The target is a plant protein from the BOP clade of grasses, annotated as containing a plant-type leucine-rich repeat N-terminal domain. Its binding site combines an exposed strand with a neighbouring patch of helix and loop.

Target sequence: MFMPKSPMDTLHFSCIQIAIALLLFTHANSTTEGSTSALHPNDAIPSCVAGEKSALLAFRAGLSDPANLLSSWKGDDCCRWKGVYCSNRTGHVVKLDLRGDESRQMLAGNISSSLLGLDHLRYLDLSCNSFDKIQMPEFMGSLHQLRYLDLSASLFIGRIPPQLGNLSNLWYLNLGSDE

Starting design, a 73-residue minibinder: MNPDFPKKFPSVHDFIKAAIEFLSQMENIQLTFDGEDKVVIFSHDGLKIKYTLFKNPDDGSVEYKEDIEELPQ

Predicted structure:
Amino acid sequence: MFMPKSPMDTLHFSCIQIAIALLLFTHANSTTEGSTSALHPNDAIPSCVAGEKSALLAFRAGLSDPANLLSSWKGDDCCRWKGVYCSNRTGHVVKLDLRGDESRQMLAGNISSSLLGLDHLRYLDLSCNSFDKIQMPEFMGSLHQLRYLDLSASLFIGRIPPQLGNLSNLWYLNLGSDE
Amino acid sequence: MNPDFPKKFPSVHDFIKAAIEFLSQMENIQLTFDGEDKVVIFSHDGLKIKYTLFKNPDDGSVEYKEDIEELPQ
């Protein structure tokens, strides 16, 4: 039976459990193979699309990243950047996983509409971060290919933008902040 | 809840869009949708509201069941 250790960490508790589950999952030897990547070929896959690299760099520039979560975002091939996942077939960015955790790996600052340059993005996870000075961006409703959107536990202020209702391909949406 | 909220929708997307548009007028709303389980959950004012969606496989239309519970605390 599960017993919560600290009620004051309800929000951080959710993010801690997710981080712990990912660590335990990788110890089980199956999590790195395909649950987070679109494809796993034996060979390296094409350099990222230049316009999408520019979009990612502009997006990074709007963020506050004191823990240097995005320190791997260097070099010509954005498909090798941590949290960036590209299609093996096309090289387009299809997944951006920037979930934070309780260990001080939290992004902040502004979420730039430069993400709209990722025309093939299907998966966006910005959960467990600290966006406590901004609202959820209205422009995310224009990421029409999204199937997965997680903005939970990231301290967004204000109201849910109605533009998120324009995401007609969503299969998963989490805007929650607690259990 | 809302007497004007439709009881049936042409698709899961239409349900989610209507829910988001209605809820966007309120503050401190939390919403989770998992299409695999056909469940939408949101909370407001200490209440957790769970919608279980039932999709008609022939035309994709959606009906729902609403369950309301108080959040612990």

The binder's first strand and the following loop pair with the target, forming backbone hydrogen bonds from L31, F33 and G35 to target L175, L173 and W171, respectively. The binder's first helix lays H13, K17, I20 and S24 along the target surface between P162 and S168, and binder E27 reaches target R159.

All structures and outcomes here come from computation, not from measurement. Each trial is compared with the baseline, the best design up to that point.

## Trial 1: E27G

E27G, in the loop after the first helix, is predicted to be deleterious. The glutamate lies against target R159 and forms a salt bridge with it, whereas the variant cannot be placed reliably on the target. Glycine removes the charge and adds flexibility, and either could contribute.

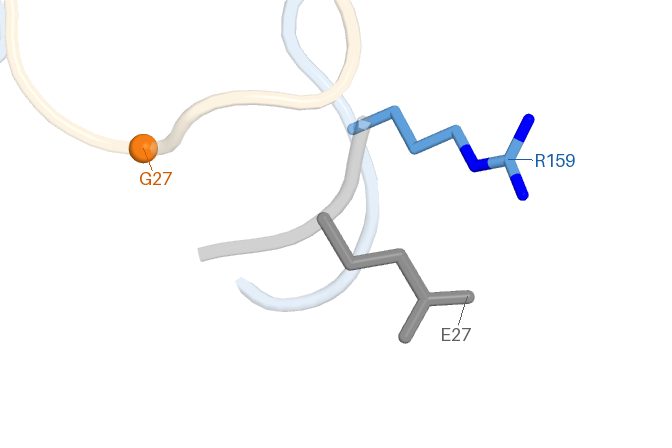
E27G beside target R159, with the variant laid onto the earlier pose; the old side chain is gray, the new residue orange and the target blue. The close-ups each come from a single predicted structure, whose polar contacts are dashed; only those that persist from model to model count as bonds in the text.

## Trial 2: H13Q and E27W

With H13Q in the first helix and E27W in the following loop, predicted affinity is lower. In the baseline, H13 rests against target N166 and S168, and E27 pairs with target R159. The variant's position is uncertain. Tryptophan cannot supply the salt bridge and glutamine lacks histidine's ring, but their effects cannot be separated.

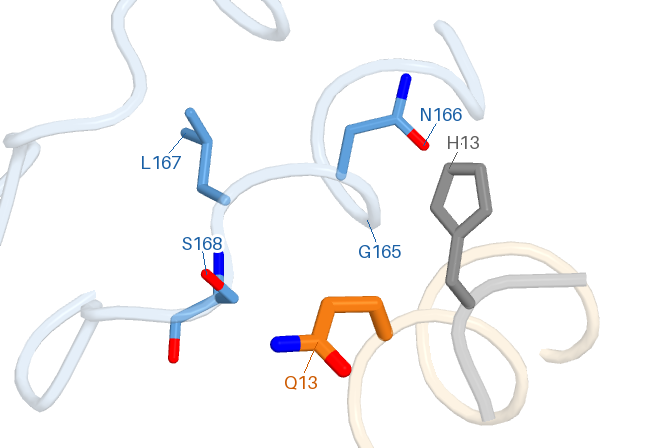
H13Q with target G165, N166, L167 and S168.

## Trial 3: F33I

F33I, in the first strand, is expected to hurt. F33 contacts target W171 and L173 while bonding to the L173 backbone, and no dependable binding arrangement emerges with isoleucine. Since isoleucine is also hydrophobic and suits strands, the likely loss is the reach and flat face of the ring.

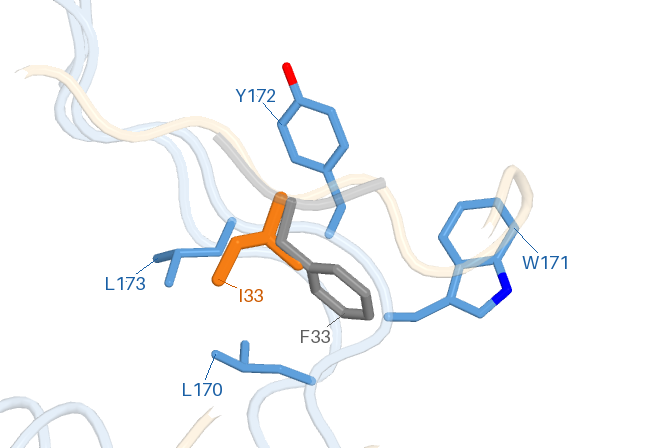
F33I laid onto the earlier pose, with target L170, W171, Y172 and L173.

## Trial 4: K17L and T32S

Combining K17L in the first helix with T32S in the first strand is predicted to be strongly deleterious. K17 normally covers target G165, and T32 forms a hydrogen bond with target N174. The new contacts are unresolved. Branched leucine may fit poorly over the glycine, and serine favors strands less than threonine does, but neither is tested alone.

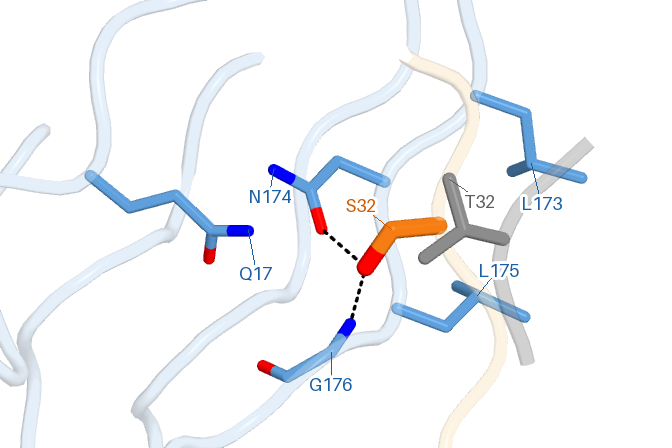
T32S with target Q17, L173, N174, L175 and G176.

## Trial 5: Q30L and E36M

Q30L in the first strand and E36M in the next loop together lower predicted affinity. Q30 lies along target G176 and S177 and bonds to the S177 backbone, while E36 only grazes target W171. Leucine cannot make that hydrogen bond, a possible cause, although the modelled complex is too uncertain to show what either replacement does.

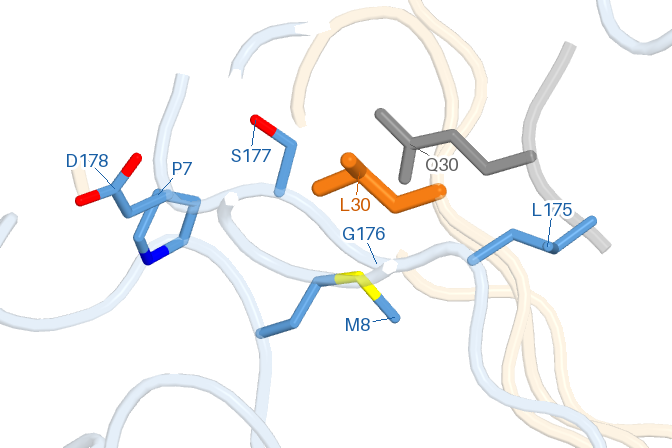
Q30L with target P7, M8 and L175 through D178.

## Trial 6: E21L and L31E

With E21L in the first helix and L31E in the first strand, the modelled interface deteriorates sharply. E21 has only marginal contact with target P162, but L31 meets target L175 through both backbone pairing and packing. The variant finds no clear placement. A charge at this hydrophobic contact is a plausible cause, though E21L may share the responsibility.

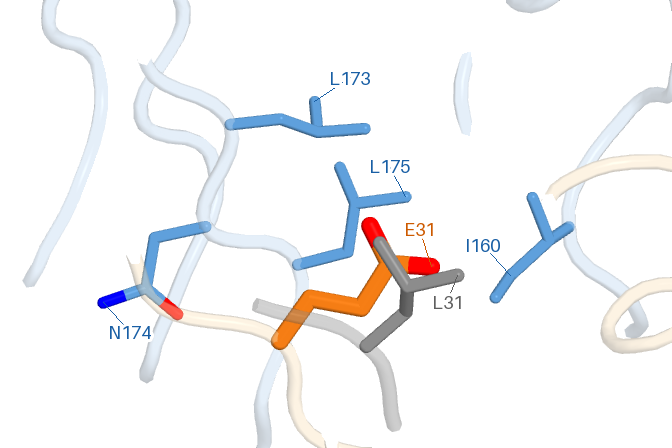
L31E with target I160, L173, N174 and L175.

## Trial 7: H13N

H13N, alone in the first helix, is expected to hurt greatly. Histidine sits against target N166 and S168, and with asparagine the binder's placement becomes unreliable. Polarity alone therefore seems insufficient here, and the shorter amide may fail to fill the space occupied by the ring. The starting design remains the baseline.

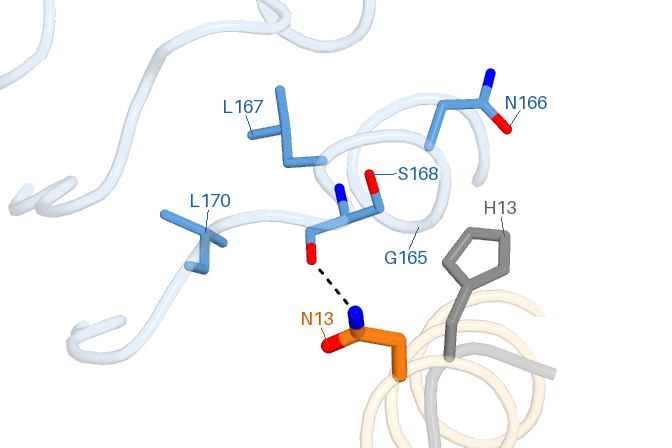
H13N with target G165 through S168 and L170.

## Trial 8: T32F and S43I

T32F in the first strand and S43I in the second are together predicted to be beneficial. Position 32 trades a hydrogen bond to target N174 for packing against both Y172 and N174. Position 43 has no consistent target contact before or after.

An aromatic ring beside the target tyrosine is a reasonable explanation, but isoleucine could also help by stabilizing the binder's sheet. Both substitutions enter the baseline.

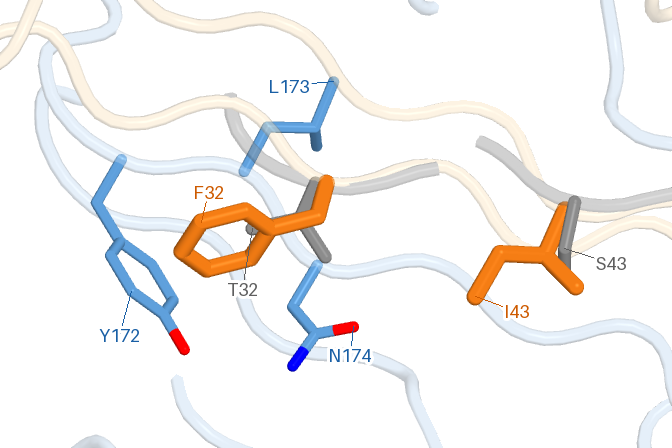
T32F and S43I with target Y172, L173 and N174, the old binder laid onto the new pose.

## Trial 9: I16L

With I16L in the first helix, predicted affinity is much higher. Isoleucine makes no persistent contact, whereas leucine just reaches target L170, and binder L31 gains contact with target I160.

These small changes do not fully explain so large an effect. Leucine favors helices more than isoleucine does, and its different branching may let the helix and strand settle better against the target. I16L is carried forward.

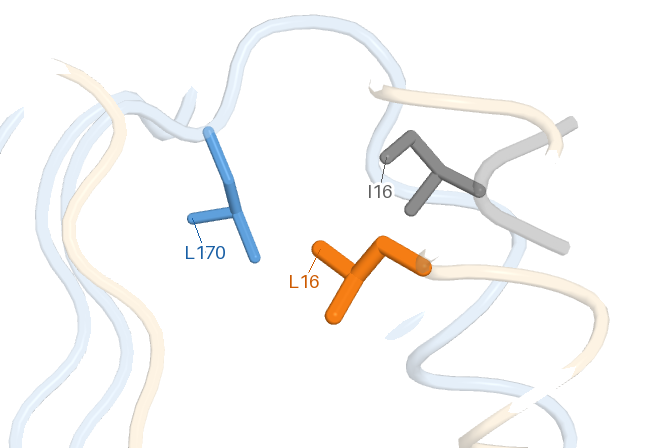
I16L with target L170.

## Trial 10: L23A and D37E

When L23A in the first helix accompanies D37E in the loop after the first strand, the modelled interface improves. A23 lightly touches target I160, where leucine had no stable contact, and position 37 stays out of the interface. Binder I20 gains packing against target L173. Meanwhile, binder I29 and L31 lose their contacts with target I160, and binder K17 loses a hydrogen bond to target N166.

The smaller alanine may allow the helix to reseat, but this mixed exchange singles out neither substitution. Both join the baseline.

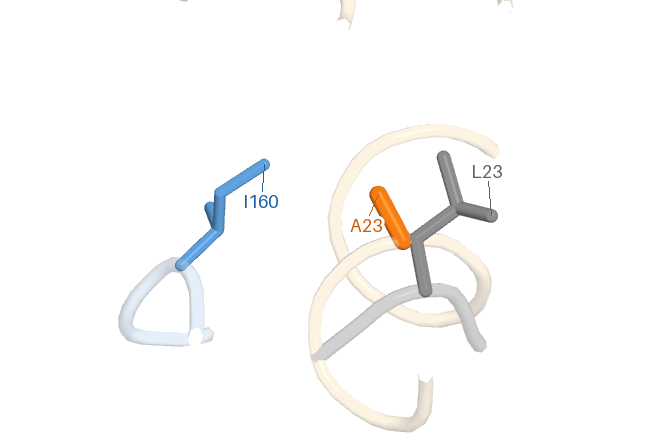
L23A with target I160.

## Trial 11: I20N and F32M

I20N in the first helix and F32M in the first strand give a much lower predicted affinity. In the baseline, I20 nestles among target P162, L164, G165 and L173, and F32 lies against target L11, Y172 and N174. The variant has no well-defined position. Asparagine brings a polar amide to a largely nonpolar patch and methionine gives up the ring, so both contacts may suffer.

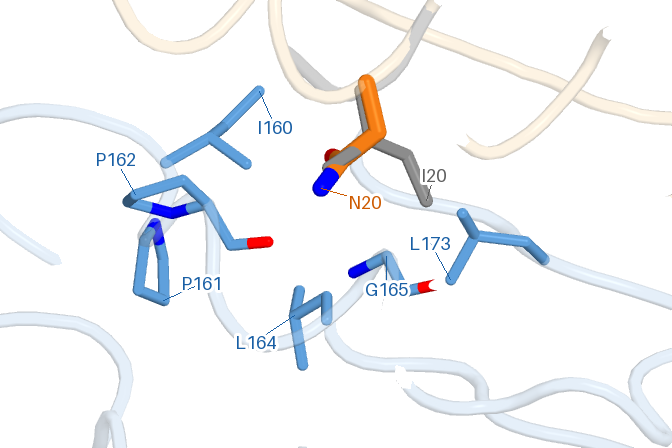
I20N laid onto the earlier pose, with target residues including P162, L164, G165 and L173.

## Trial 12: S24L and Q25E

S24L and Q25E, at the end of the first helix, are predicted to be highly deleterious as a pair. Leucine keeps serine's contact with target P162 and adds a backbone hydrogen bond to target R159. Position 25 skims R159 in both designs, and binder F33 gains contact with target L170. These contacts do not account for the decline, and the baseline is unchanged.

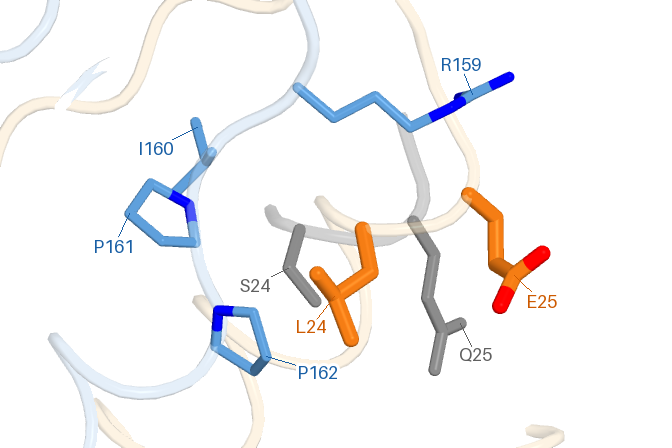
S24L and Q25E with target R159, I160, P161 and P162.

## Trial 13: Q30N and E36N

Q30N in the first strand with E36N in the next loop is predicted to be neutral. N30 retains the contact with target G176 and the hydrogen bond to the S177 backbone, but gives up glutamine's packing against target L11 and S177 and its further bond to S177. Position 36 still only brushes target W171. A shorter amide may preserve what matters most at position 30. Neither substitution is kept.

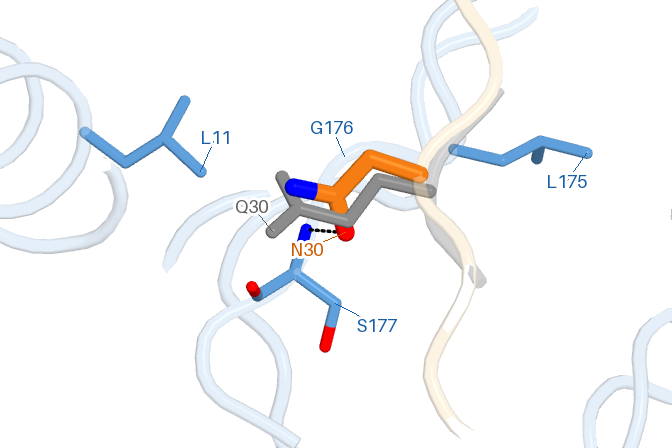
Q30N with target L11, L175, G176 and S177.

## Trial 14: M26R and I43K

M26R in the loop after the first helix and I43K in the second strand leave predicted affinity about the same. Position 26 remains at the fringe of target R159. I43 rests against target L11 in this baseline, while lysine makes only glancing contact with target M8, D9 and H12. Binder Q25 gains a backbone hydrogen bond to R159. The packing at position 43 seems either dispensable or compensated, and the baseline stands.

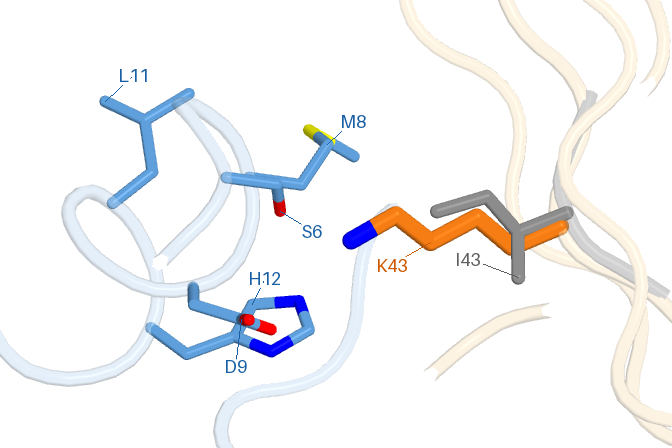
I43K with target S6, M8, D9, L11 and H12.

## Trial 15: M26D and F33I

Pairing the loop substitution M26D with F33I in the first strand is expected to hurt severely. I33 keeps the backbone bond and packing with target L173 but loses the ring's contacts with W171 and Y172. Like methionine, D26 scarcely meets target R159. Elsewhere, binder E27 loses its salt bridge to R159, and binder L16 and L31 lose packing against target L170 and L175, respectively. Binder S24 gains contact with target I160, and E27 bonds to the backbone of target G158.

The result agrees with trial 3 on the value of the ring, though aspartate may add its own disturbance beside E27.

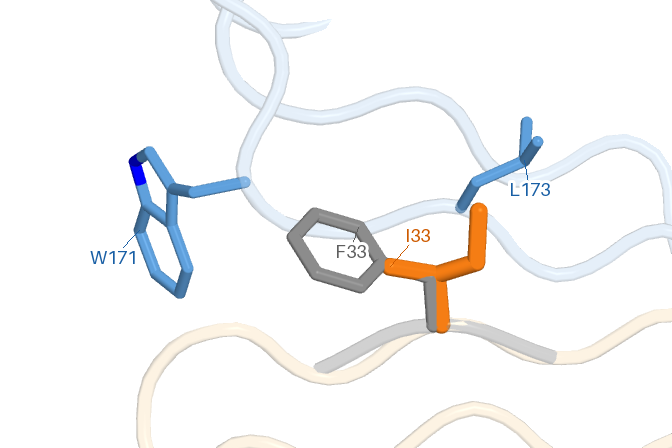
F33I with target W171 and L173, the old binder laid onto the new pose.

## Trial 16: L47K

L47K, in the third strand, is predicted to be neutral. Neither side chain consistently touches the target, which probably explains the tolerance. Binder E37 gains contact with target M8 and binder K48 forms a salt bridge with target D9, without evident net benefit. The substitution is not carried forward.

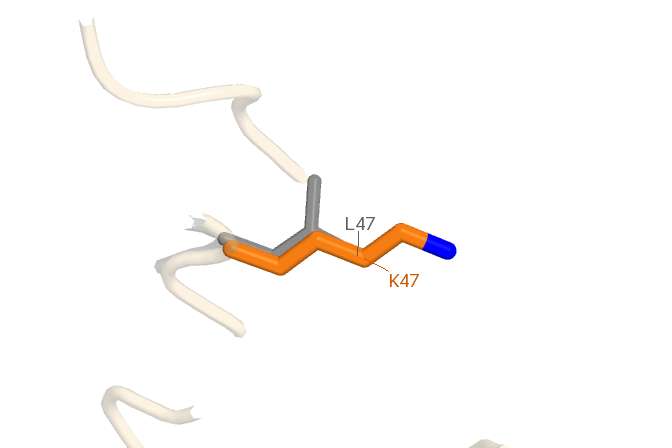
L47K, with no target residue close enough to be drawn.

## Trial 17: K17S and F33A

With K17S in the first helix and F33A in the first strand, the modelled interface deteriorates greatly. Serine replaces lysine's packing against target G165 with a hydrogen bond to its backbone. Alanine keeps the backbone bond to target L173 but loses the packing against W171, Y172 and L173, and the binder shifts. Strand pairing probably needs side-chain support here, although K17S may also contribute.

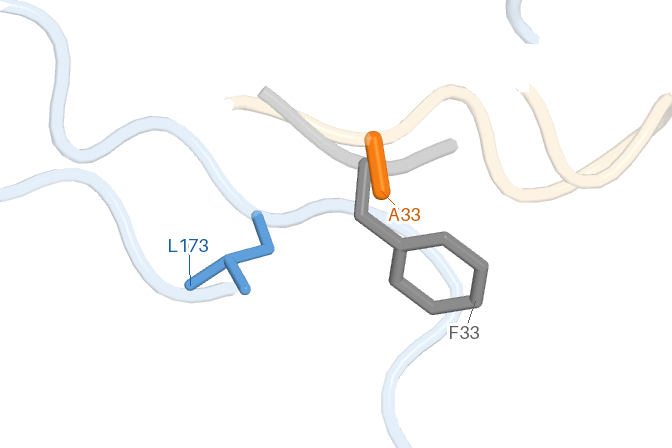
F33A with target L173, the old binder laid onto the new pose.

## The best design and what the target favors

The highest-ranked design is the baseline from trial 10. It carries I16L, L23A, T32F, D37E and S43I, and has a confidently modelled interface with much higher predicted affinity than the start.

Final sequence: MNPDFPKKFPSVHDFLKAAIEFASQMENIQLFFDGEEKVVIFIHDGLKIKYTLFKNPDDGSVEYKEDIEELPQ

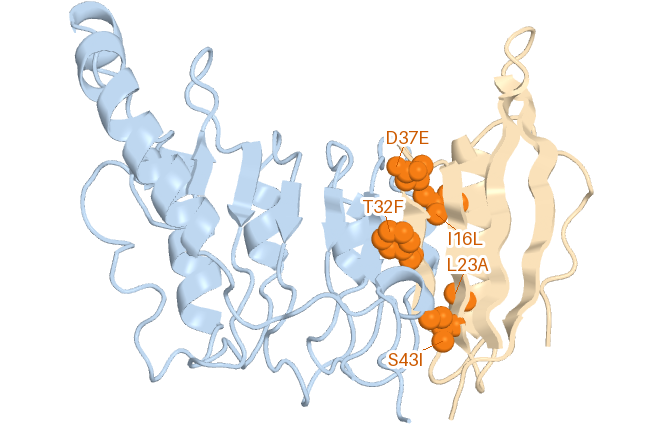
The whole final complex, with the target pale blue, the binder pale orange and side chains that differ from the start as orange spheres.

The predictions favor a binder strand that pairs with the target backbone from W171 to L175 and covers it with hydrophobic side chains. Phenylalanine at binder position 33 has the most direct support. Leucine at 31, phenylalanine at 32 and an amide at 30 that reaches the target S177 backbone are also favored, though only on the evidence of paired substitutions.

Along the binder helix, the predictions prefer histidine at 13 beside target S168 and, strongly, leucine over isoleucine at 16 beside target L170. Paired trials support keeping hydrophobic I20 between target P162 and L173, K17 over target G165, and small residues at 23 and 24. In the following loop, glutamate at 27 is favored opposite target R159.

Binder positions 26, 36, 43 and 47 tolerate at least some polar or charged replacements. The predictions argue against shrinking F33 or giving up H13 or E27 and, less directly, against a polar side chain at 20, a charge at 31 or extra bulk at 24.